# Substitution by substitution: a minibinder for Brachyspira HPr

The target is HPr, the phosphocarrier protein of the phosphotransferase system, from Brachyspira.

Target sequence: MTLTNVVTIKSKNGMHLRPAGVLSQISSKSAYSNIGIFLLYNGVRADAKSVFNIMGLGAFQGANLILEIEYEDGMENAAKEAEKELLDFFEEGYIYAEVPEED

Starting minibinder: NIKISPEEREELAKVKIDLRDFLKEIKEKGGEISESAKKDFKKMYSILDKVLNGEELSDEEIELFEIFRRASKPF

Co-folded model of the target and the binder:
């Protein structure tokens, strides 16, 4: 079973180390250990649990990628939670979270 | 076996520090870092350190560094 979404790179510097690192950390959560999470771009399929695979896409600002979440029966809740969290990541811009400001 | 310009060396030194600080921020703010992500970040940190110190990289490390290098440039 597969969830499929189109996501867009909003980061000015593309999918570089920081956003790739955040994305891979999200994808690698223990709750998601039993589901497959992939990004497709220009005919390349990257494992979203690998920071090196994500960076290897060469996706820059404005790039449209396909987010695929593959899961077996019984994993639908985990797959939907991953879908929500990953879509939020691409939309809400932890991609641009340079430095949180705290007092 | 890896050649970097003085400008790239300065940028890589910043990236290495940013990576360390990024991991610290996640831990301090109660975020979780999976064991898989820790391995990837440690590997990247080690590769950056070796490049900055002029150490020799394995074939695998060269491949991973070049992936990072391309992703870190707008070109």
């Amino acid at each position: 079973m597969t969830l499929t979404n189109v996501v867009t790179i909003k980061s000015k510097n593309g999918m570089h180390l920081r956003p790739a690192g955040v994305l891979s950390q999200i994808s690698s959560k223990s709750a998601y250990s039993n589901i497959g999470i992939f990004l497709l771009y220009n005919g390349v399929r990257a494992d979203a649990k690998s920071v090196f695979n994500i960076m290897g896409l060469g996706a820059f600002q404005g790039a449209n990628l396909i987010l695929e979440i593959e899961y077996e029966d019984g994993m639908e809740n985990a797959a939907k939670e991953a879908e929500k969290e990953l879509l939020d990541f691409f939309e809400e811009g932890y991609i641009y979270a340079e430095v949180p400001e705290e007092d | 076996n890896i050649k970097i310009s003085p400008e790239e060396r300065e940028e890589l030194a910043k990236v290495k520090i940013d990576l360390r600080d990024f991991l610290k921020e996640i831990k301090e703010k109660g975020g979780e870092i999976s064991e898989s992500a820790k391995k990837d970040f440690k590997k990247m940190y080690s590769i950056l350190d070796k490049v900055l110190n002029g150490e020799e990289l394995s074939d695998e490390e060269i491949e991973l560094f070049e992936i990072f290098r391309r992703a870190s440039k707008p070109f």

Every structure and binding outcome here is a computational prediction, and none comes from an experiment.

## 1. L64->E and I67->Y

The starting design, our first reference, has no reliably modelled position on the target, so its contacts are unknown. Substituting L64->E and I67->Y in its helix 3 gives a variant that ranks lower. It cannot be placed with confidence either, leaving no contacts to explain the result.

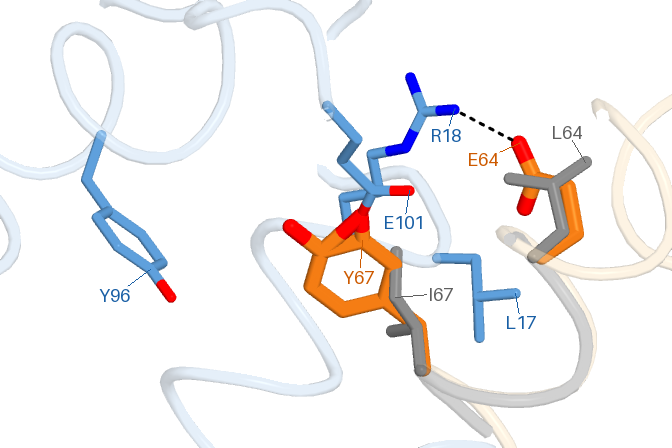
I67->Y and L64->E near target L17, R18, Y96 and E101, with the old binder laid onto the new pose, old side chains gray, new ones orange and target residues blue. Here and below, any dashes link polar atoms that lie close in one sampled model; a bond that most other predictions lack is treated as absent in the text.

## 2. I33->L and F68->I

I33->L alters a binder loop and F68->I alters helix 3, both at positions without known contacts. The predicted effect is positive, and this variant becomes the reference. A defined complex emerges, with L33 against target Q25 and I68 against target F52. The smaller isoleucine may fit beside that ring better than phenylalanine, though either substitution could be responsible.

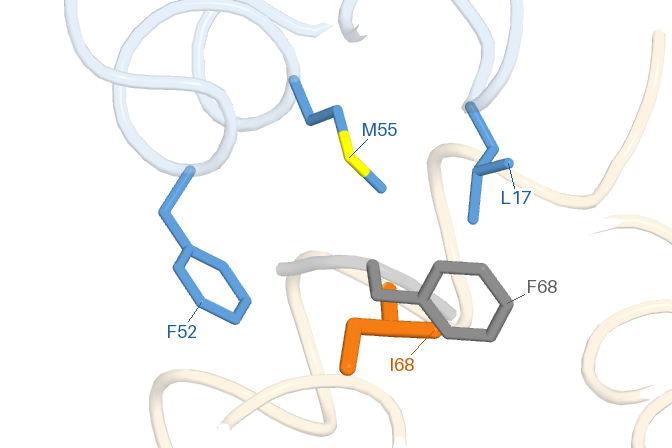
F68->I with target L17, F52 and M55.

## 3. E25->Q and A71->R

E25->Q neutralizes a helix 1 glutamate that forms a salt bridge with target R18, while A71->R enlarges a helix 3 alanine resting on target M55. The variant scores below the reference, and its placement becomes uncertain. Losing the charge pair, crowding the methionine, or both could explain this.

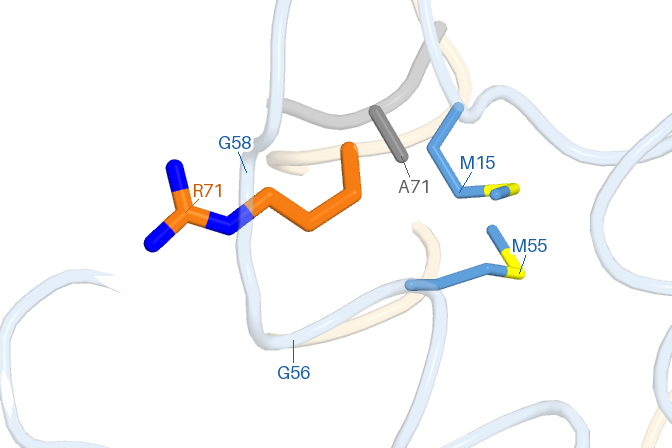
A71->R with target M15, M55, G56 and G58.

## 4. A37->V and F75->Q

A37->V in helix 2 and F75->Q at the binder's C-terminus replace residues with no consistent target contact. The modelled interaction gets stronger, so both are kept. V37 now meets target S24, Q75 stays free, and binder L33 loses touch with target Q25. Valine plausibly fills space that alanine leaves empty, although its effect is not isolated.

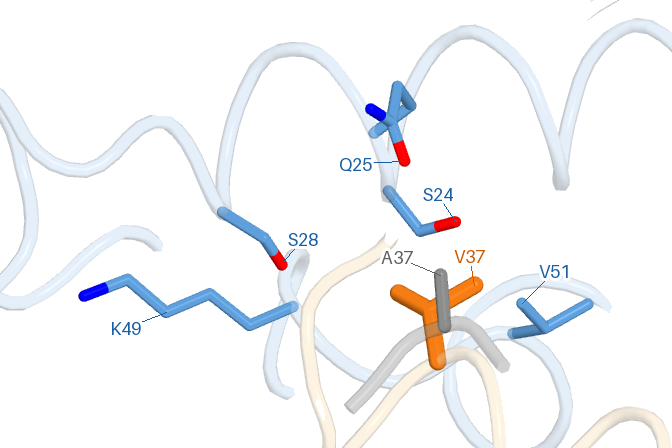
A37->V with target S24, Q25, S28, K49 and V51.

## 5. D40->L and I67->V

In helix 2, D40 hydrogen-bonds to the backbone of target V51 and lies against V51 and F52. In helix 3, I67 covers target M55 and G56. With D40->L and I67->V, the design ranks far lower and has no dependable binding mode. Leucine's side chain cannot hydrogen-bond and valine has less reach than isoleucine, so both may hurt.

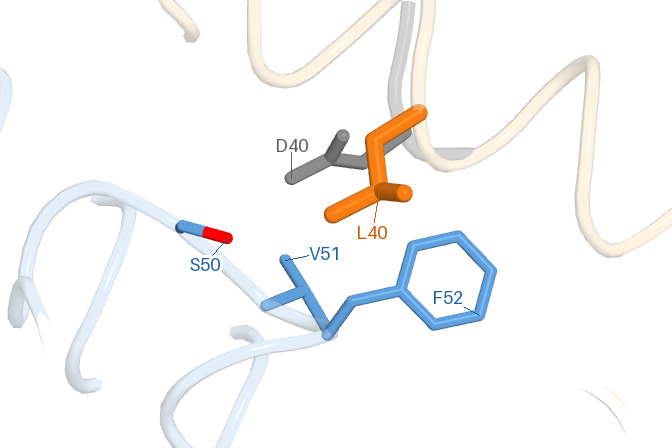
D40->L near target S50, V51 and F52, with the variant laid onto the earlier design's pose.

## 6. G31->V

G31->V adds a side chain at a binder loop position that makes no lasting target contact. This variant scores above the reference and replaces it. V31 settles against target Q25, and binder L33 regains its contact there. The gain probably comes from extra packing, perhaps helped by a less flexible loop.

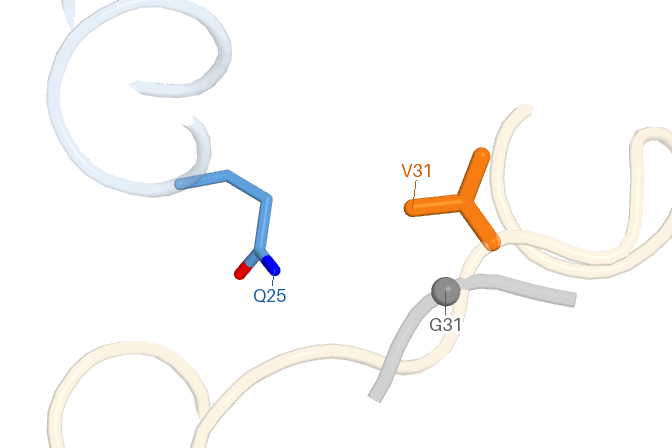
G31->V beside target Q25.

## 7. D18->N and E25->Q

D18->N and E25->Q turn the helix 1 acids that form salt bridges with target R18 into amides. The predicted effect is strongly negative. Both amides still hydrogen-bond to R18, while binder M44 loses contact with target L17. Because the side chains keep nearly the same shapes, the likely lesson is that this arginine favors negatively charged partners over neutral ones.

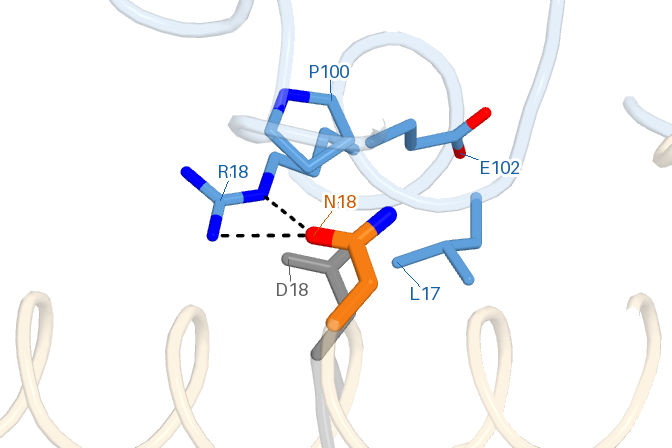
D18->N with target L17, R18, P100 and E102.

## 8. F22->G and L64->F

F22->G removes a helix 1 ring lying across target R18, G21 and V22, and L64->F enlarges a helix 3 residue touching target F52. The variant falls far below the reference, with no trustworthy arrangement of the complex. Glycine probably leaves a cavity and loosens the helix, but crowding by F64 may also contribute.

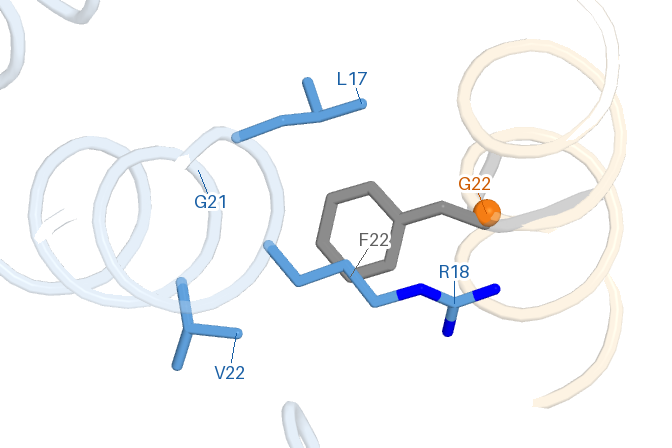
F22->G near target L17, R18, G21 and V22, with the variant laid onto the earlier design's pose.

## 9. A71->I and K73->D

A71->I enlarges the binder alanine on target M55, and K73->D reverses a loop charge with no regular target partner. The modelled interaction gets weaker, even though I71 reaches target H16 as well as M55. Added contact is no guarantee of a gain: the branched side chain may fit awkwardly, or the new acid may be unfavorable.

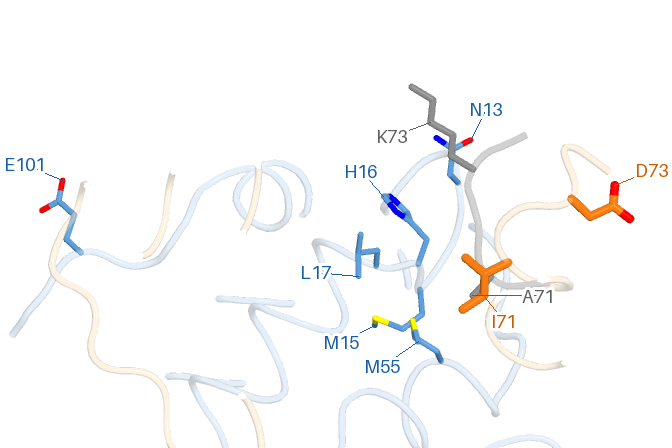
A71->I and K73->D with target N13, M15, H16, L17, M55 and E101.

## 10. I26->L and S36->Q

I26->L changes a helix 1 residue without persistent target contact, and S36->Q lengthens a helix 2 residue that grazes target S28 and K49. The pair ranks higher and is carried forward. Contacts at both positions stay as before. Elsewhere, binder V37 gains target Q25, while binder F22 and M44 lose target G21 and L17, respectively. This suggests a small repositioning but does not clearly explain the gain.

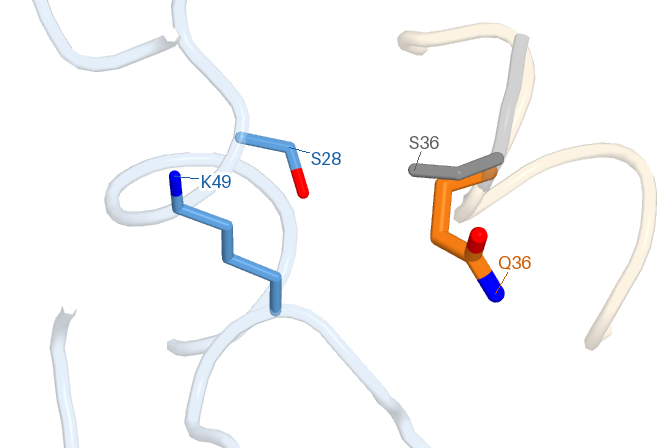
S36->Q beside target S28 and K49.

## 11. K29->R and E32->V

K29->R replaces a helix 1 lysine with no stable target contact, and E32->V replaces a loop residue whose backbone hydrogen-bonds to target Q25. The predicted effect is positive, making this the new reference.

V32 keeps the hydrogen bond, which needs no particular side chain, and R29 brushes target A97, E98 and V99. Binder L33 and Q75 lose contacts with target Q25 and F60, respectively. Removing an acid and introducing arginine may suit the target's acidic tail, though such light contact is thin evidence.

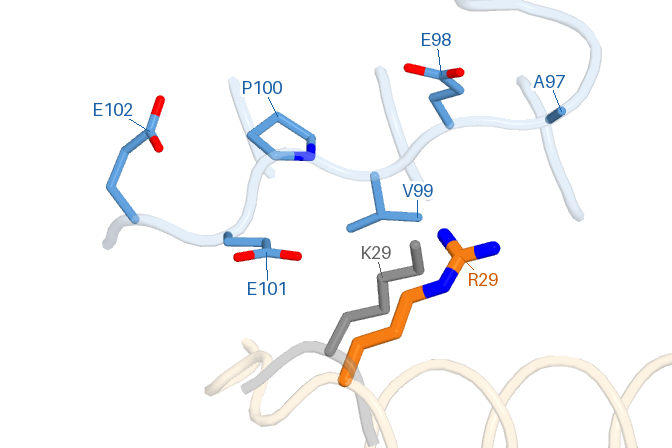
K29->R with target residues A97 through E102.

## 12. K43->L and A71->N

K43->L changes a helix 2 lysine leaning on target F52, and A71->N changes the alanine on target M55. Together they score below the reference. Both contacts persist, and N71 adds a hydrogen bond to the M55 backbone. Nothing in these contacts accounts for the decline.

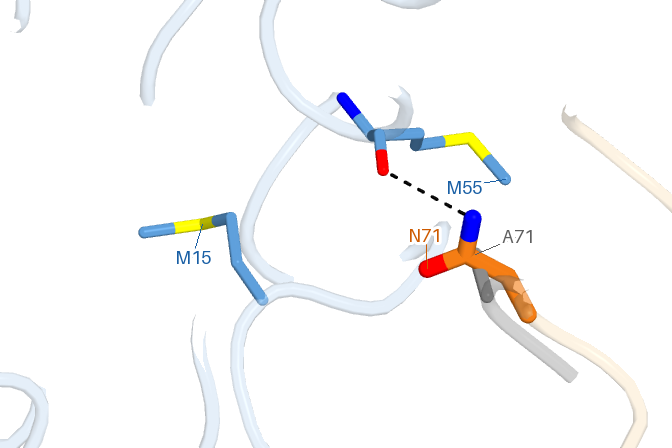
A71->N beside target M15 and M55.

## 13. K16->R and A71->N

Here A71->N, at the contact with target M55, comes with K16->R, at a helix 1 position with no sustained target contact. The modelled interaction weakens. R16 finds no partner, while N71 again touches M55 and bonds to its backbone. Suspicion falls on the asparagine shared with the previous variant.

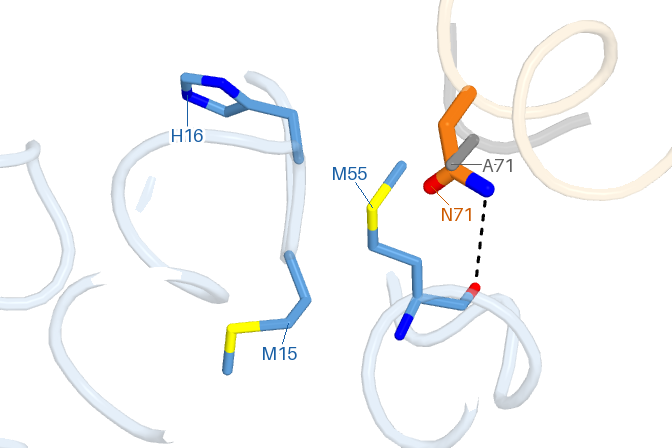
A71->N with target M15, H16 and M55.

## 14. A71->N

A71->N now stands alone, replacing the binder methyl group on target M55. The variant ranks lower, so this substitution is unfavorable by itself. N71 retains the packing and hydrogen-bonds to the M55 backbone. That bond may not repay the cost of stripping water from an amide, and asparagine also suits a helix less well than alanine.

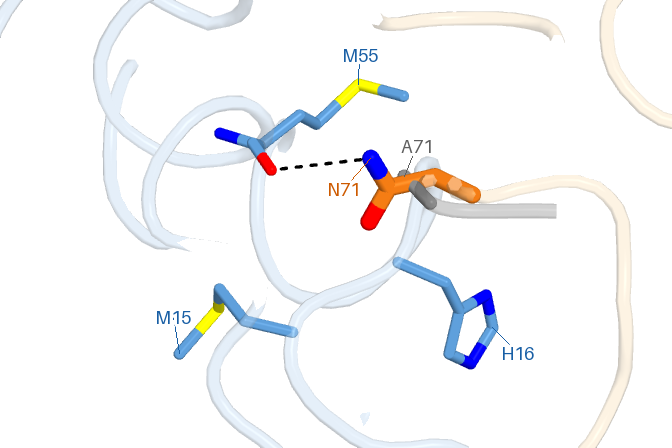
A71->N near target M15, H16 and M55.

## 15. D21->N and A71->N

D21->N neutralizes a helix 1 acid that only skims target R18, alongside A71->N at target M55. The predicted effect is negative. N21 remains marginal, N71 touches M55 without the hydrogen bond, and binder F22 loses target L17. Since A71->N alone is enough to lower the ranking, the role of D21 stays unresolved.

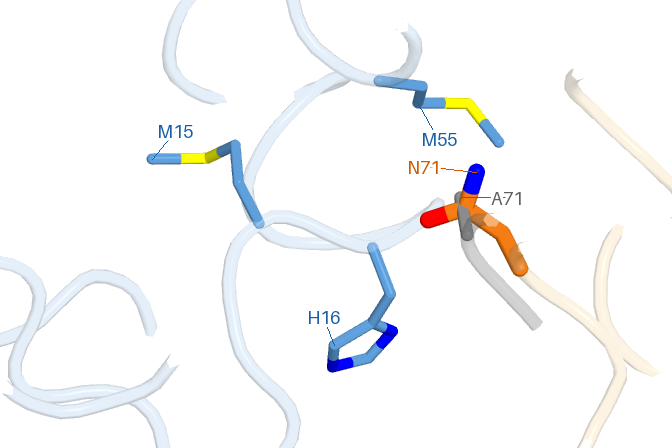
Target M15, H16 and M55 around A71->N.

## 16. F41->L and A71->N

F41->L shrinks a helix 2 residue covering target G21 and V51, and A71->N again replaces the alanine on target M55. This combination scores below the reference. L41 keeps only V51, while N71 packs against M55 and bonds to its backbone. Binder F22 trades target L17 for G21, and binder L33 and M44 gain target Q25 and L17, respectively. Leucine may be too small to cover the glycine, but its effect cannot be separated from that of N71.

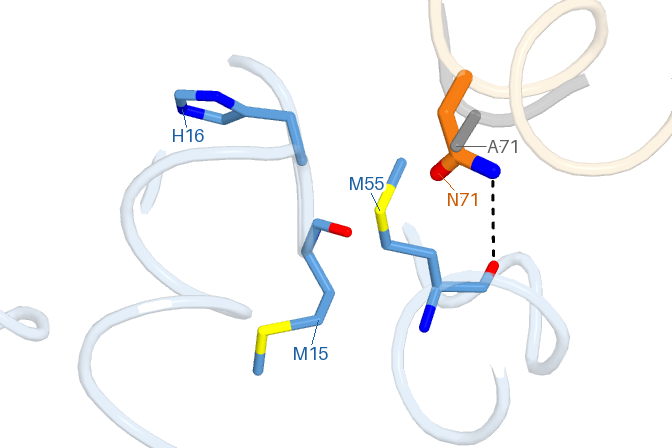
A71->N alongside target M15, H16 and M55.

## 17. V37->F

V37->F puts an aromatic ring in helix 2, where valine nestles against target S24 and Q25. The modelled interaction gets much weaker. F37 keeps Q25 but exchanges S24 for target G21. Binder F22 shifts from target L17 to G21, binder M44 shifts from target M55 to L17, and binder V31 gains target Q25. The ring appears too large for this site, disturbing packing across the interface.

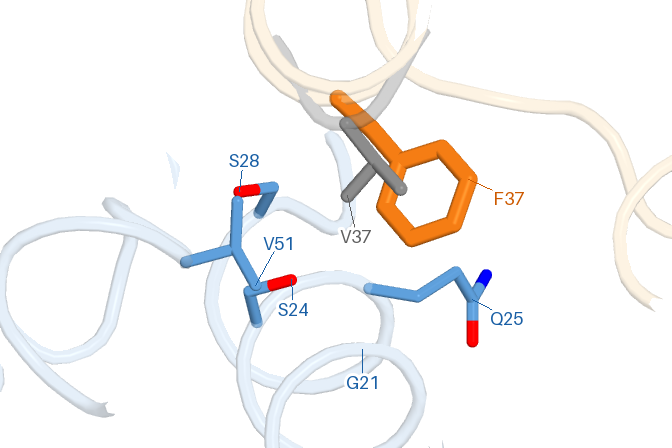
V37->F with target G21, S24, Q25, S28 and V51.

## 18. F22->G and D40->H

F22->G strips away the binder ring on target L17, R18 and V22. D40->H replaces the aspartate that touches target V51 and F52 and bonds to the V51 backbone. The variant ranks far lower and cannot be positioned reliably. Lost hydrophobic packing and a poor fit for the bulkier histidine are both plausible causes.

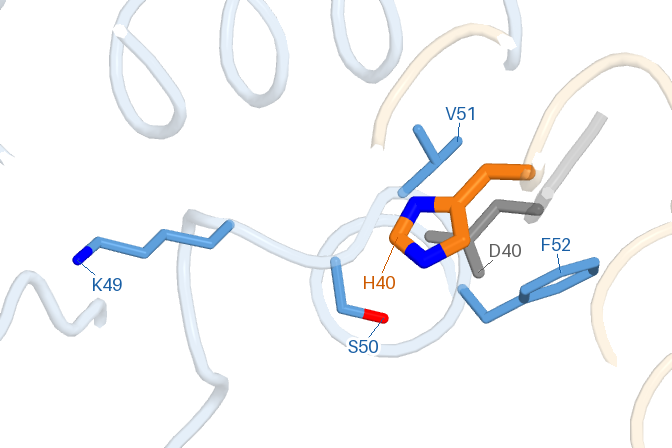
D40->H with target K49, S50, V51 and F52.

## 19. A71->N and P74->N

A71->N, at the contact with target M55, is paired with P74->N, at a binder loop position with no firm target contact. The variant scores about level with the reference, which is retained. N71 packs against M55 and hydrogen-bonds to the backbones of target M15 and M55, while N74 lightly touches target G58. Removing proline may free the chain end enough to offset the cost of N71.

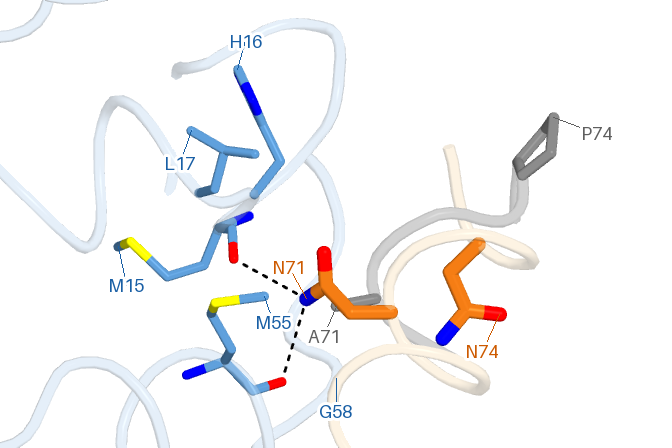
A71->N and P74->N with target M15, H16, L17, M55 and G58.

## The resulting design and what the predictions favor

The best design is variant 11, which ranks far higher than the start and has a confidently predicted interface. It carries I26->L, K29->R, G31->V, E32->V, I33->L, S36->Q, A37->V, F68->I and F75->Q.

Final minibinder: NIKISPEEREELAKVKIDLRDFLKELKERGVVLSEQVKKDFKKMYSILDKVLNGEELSDEEIELFEIIRRASKPQ

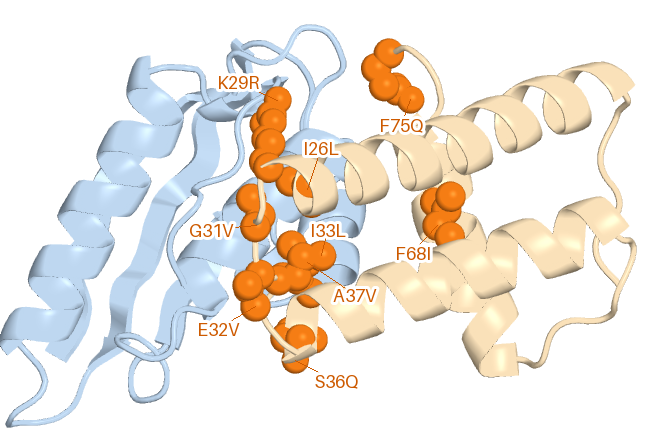
The whole final complex, with the target pale blue, the binder pale orange and side chains that differ from the start as orange spheres.

The predictions favor a broad hydrophobic face. Binder L19 and F22 cover target L17, with F22 extending to R18 and V22, and binder F41 covers target G21 and V51. Target F52 is surrounded by binder K43, M44, L64, I67 and I68, while target M55 meets binder M44, I67 and A71.

The favored polar partners are acids at binder positions 18 and 25 for target R18, and aspartate at 40 for the backbone of target V51. The binder loop hydrogen-bonds to target Q25 through the backbones of V32 and S34, and binder L26 and V31 rest on target V99.

Side-chain size also matters in the models, which prefer valine to glycine at binder position 31, valine to phenylalanine at 37, and a small alanine at 71. They disfavor neutralizing the acids at 18 and 25, and also variants that remove the F22 ring or replace D40, although each of these appears only in paired substitutions. An extra contact or hydrogen bond is not enough by itself to strengthen predicted binding.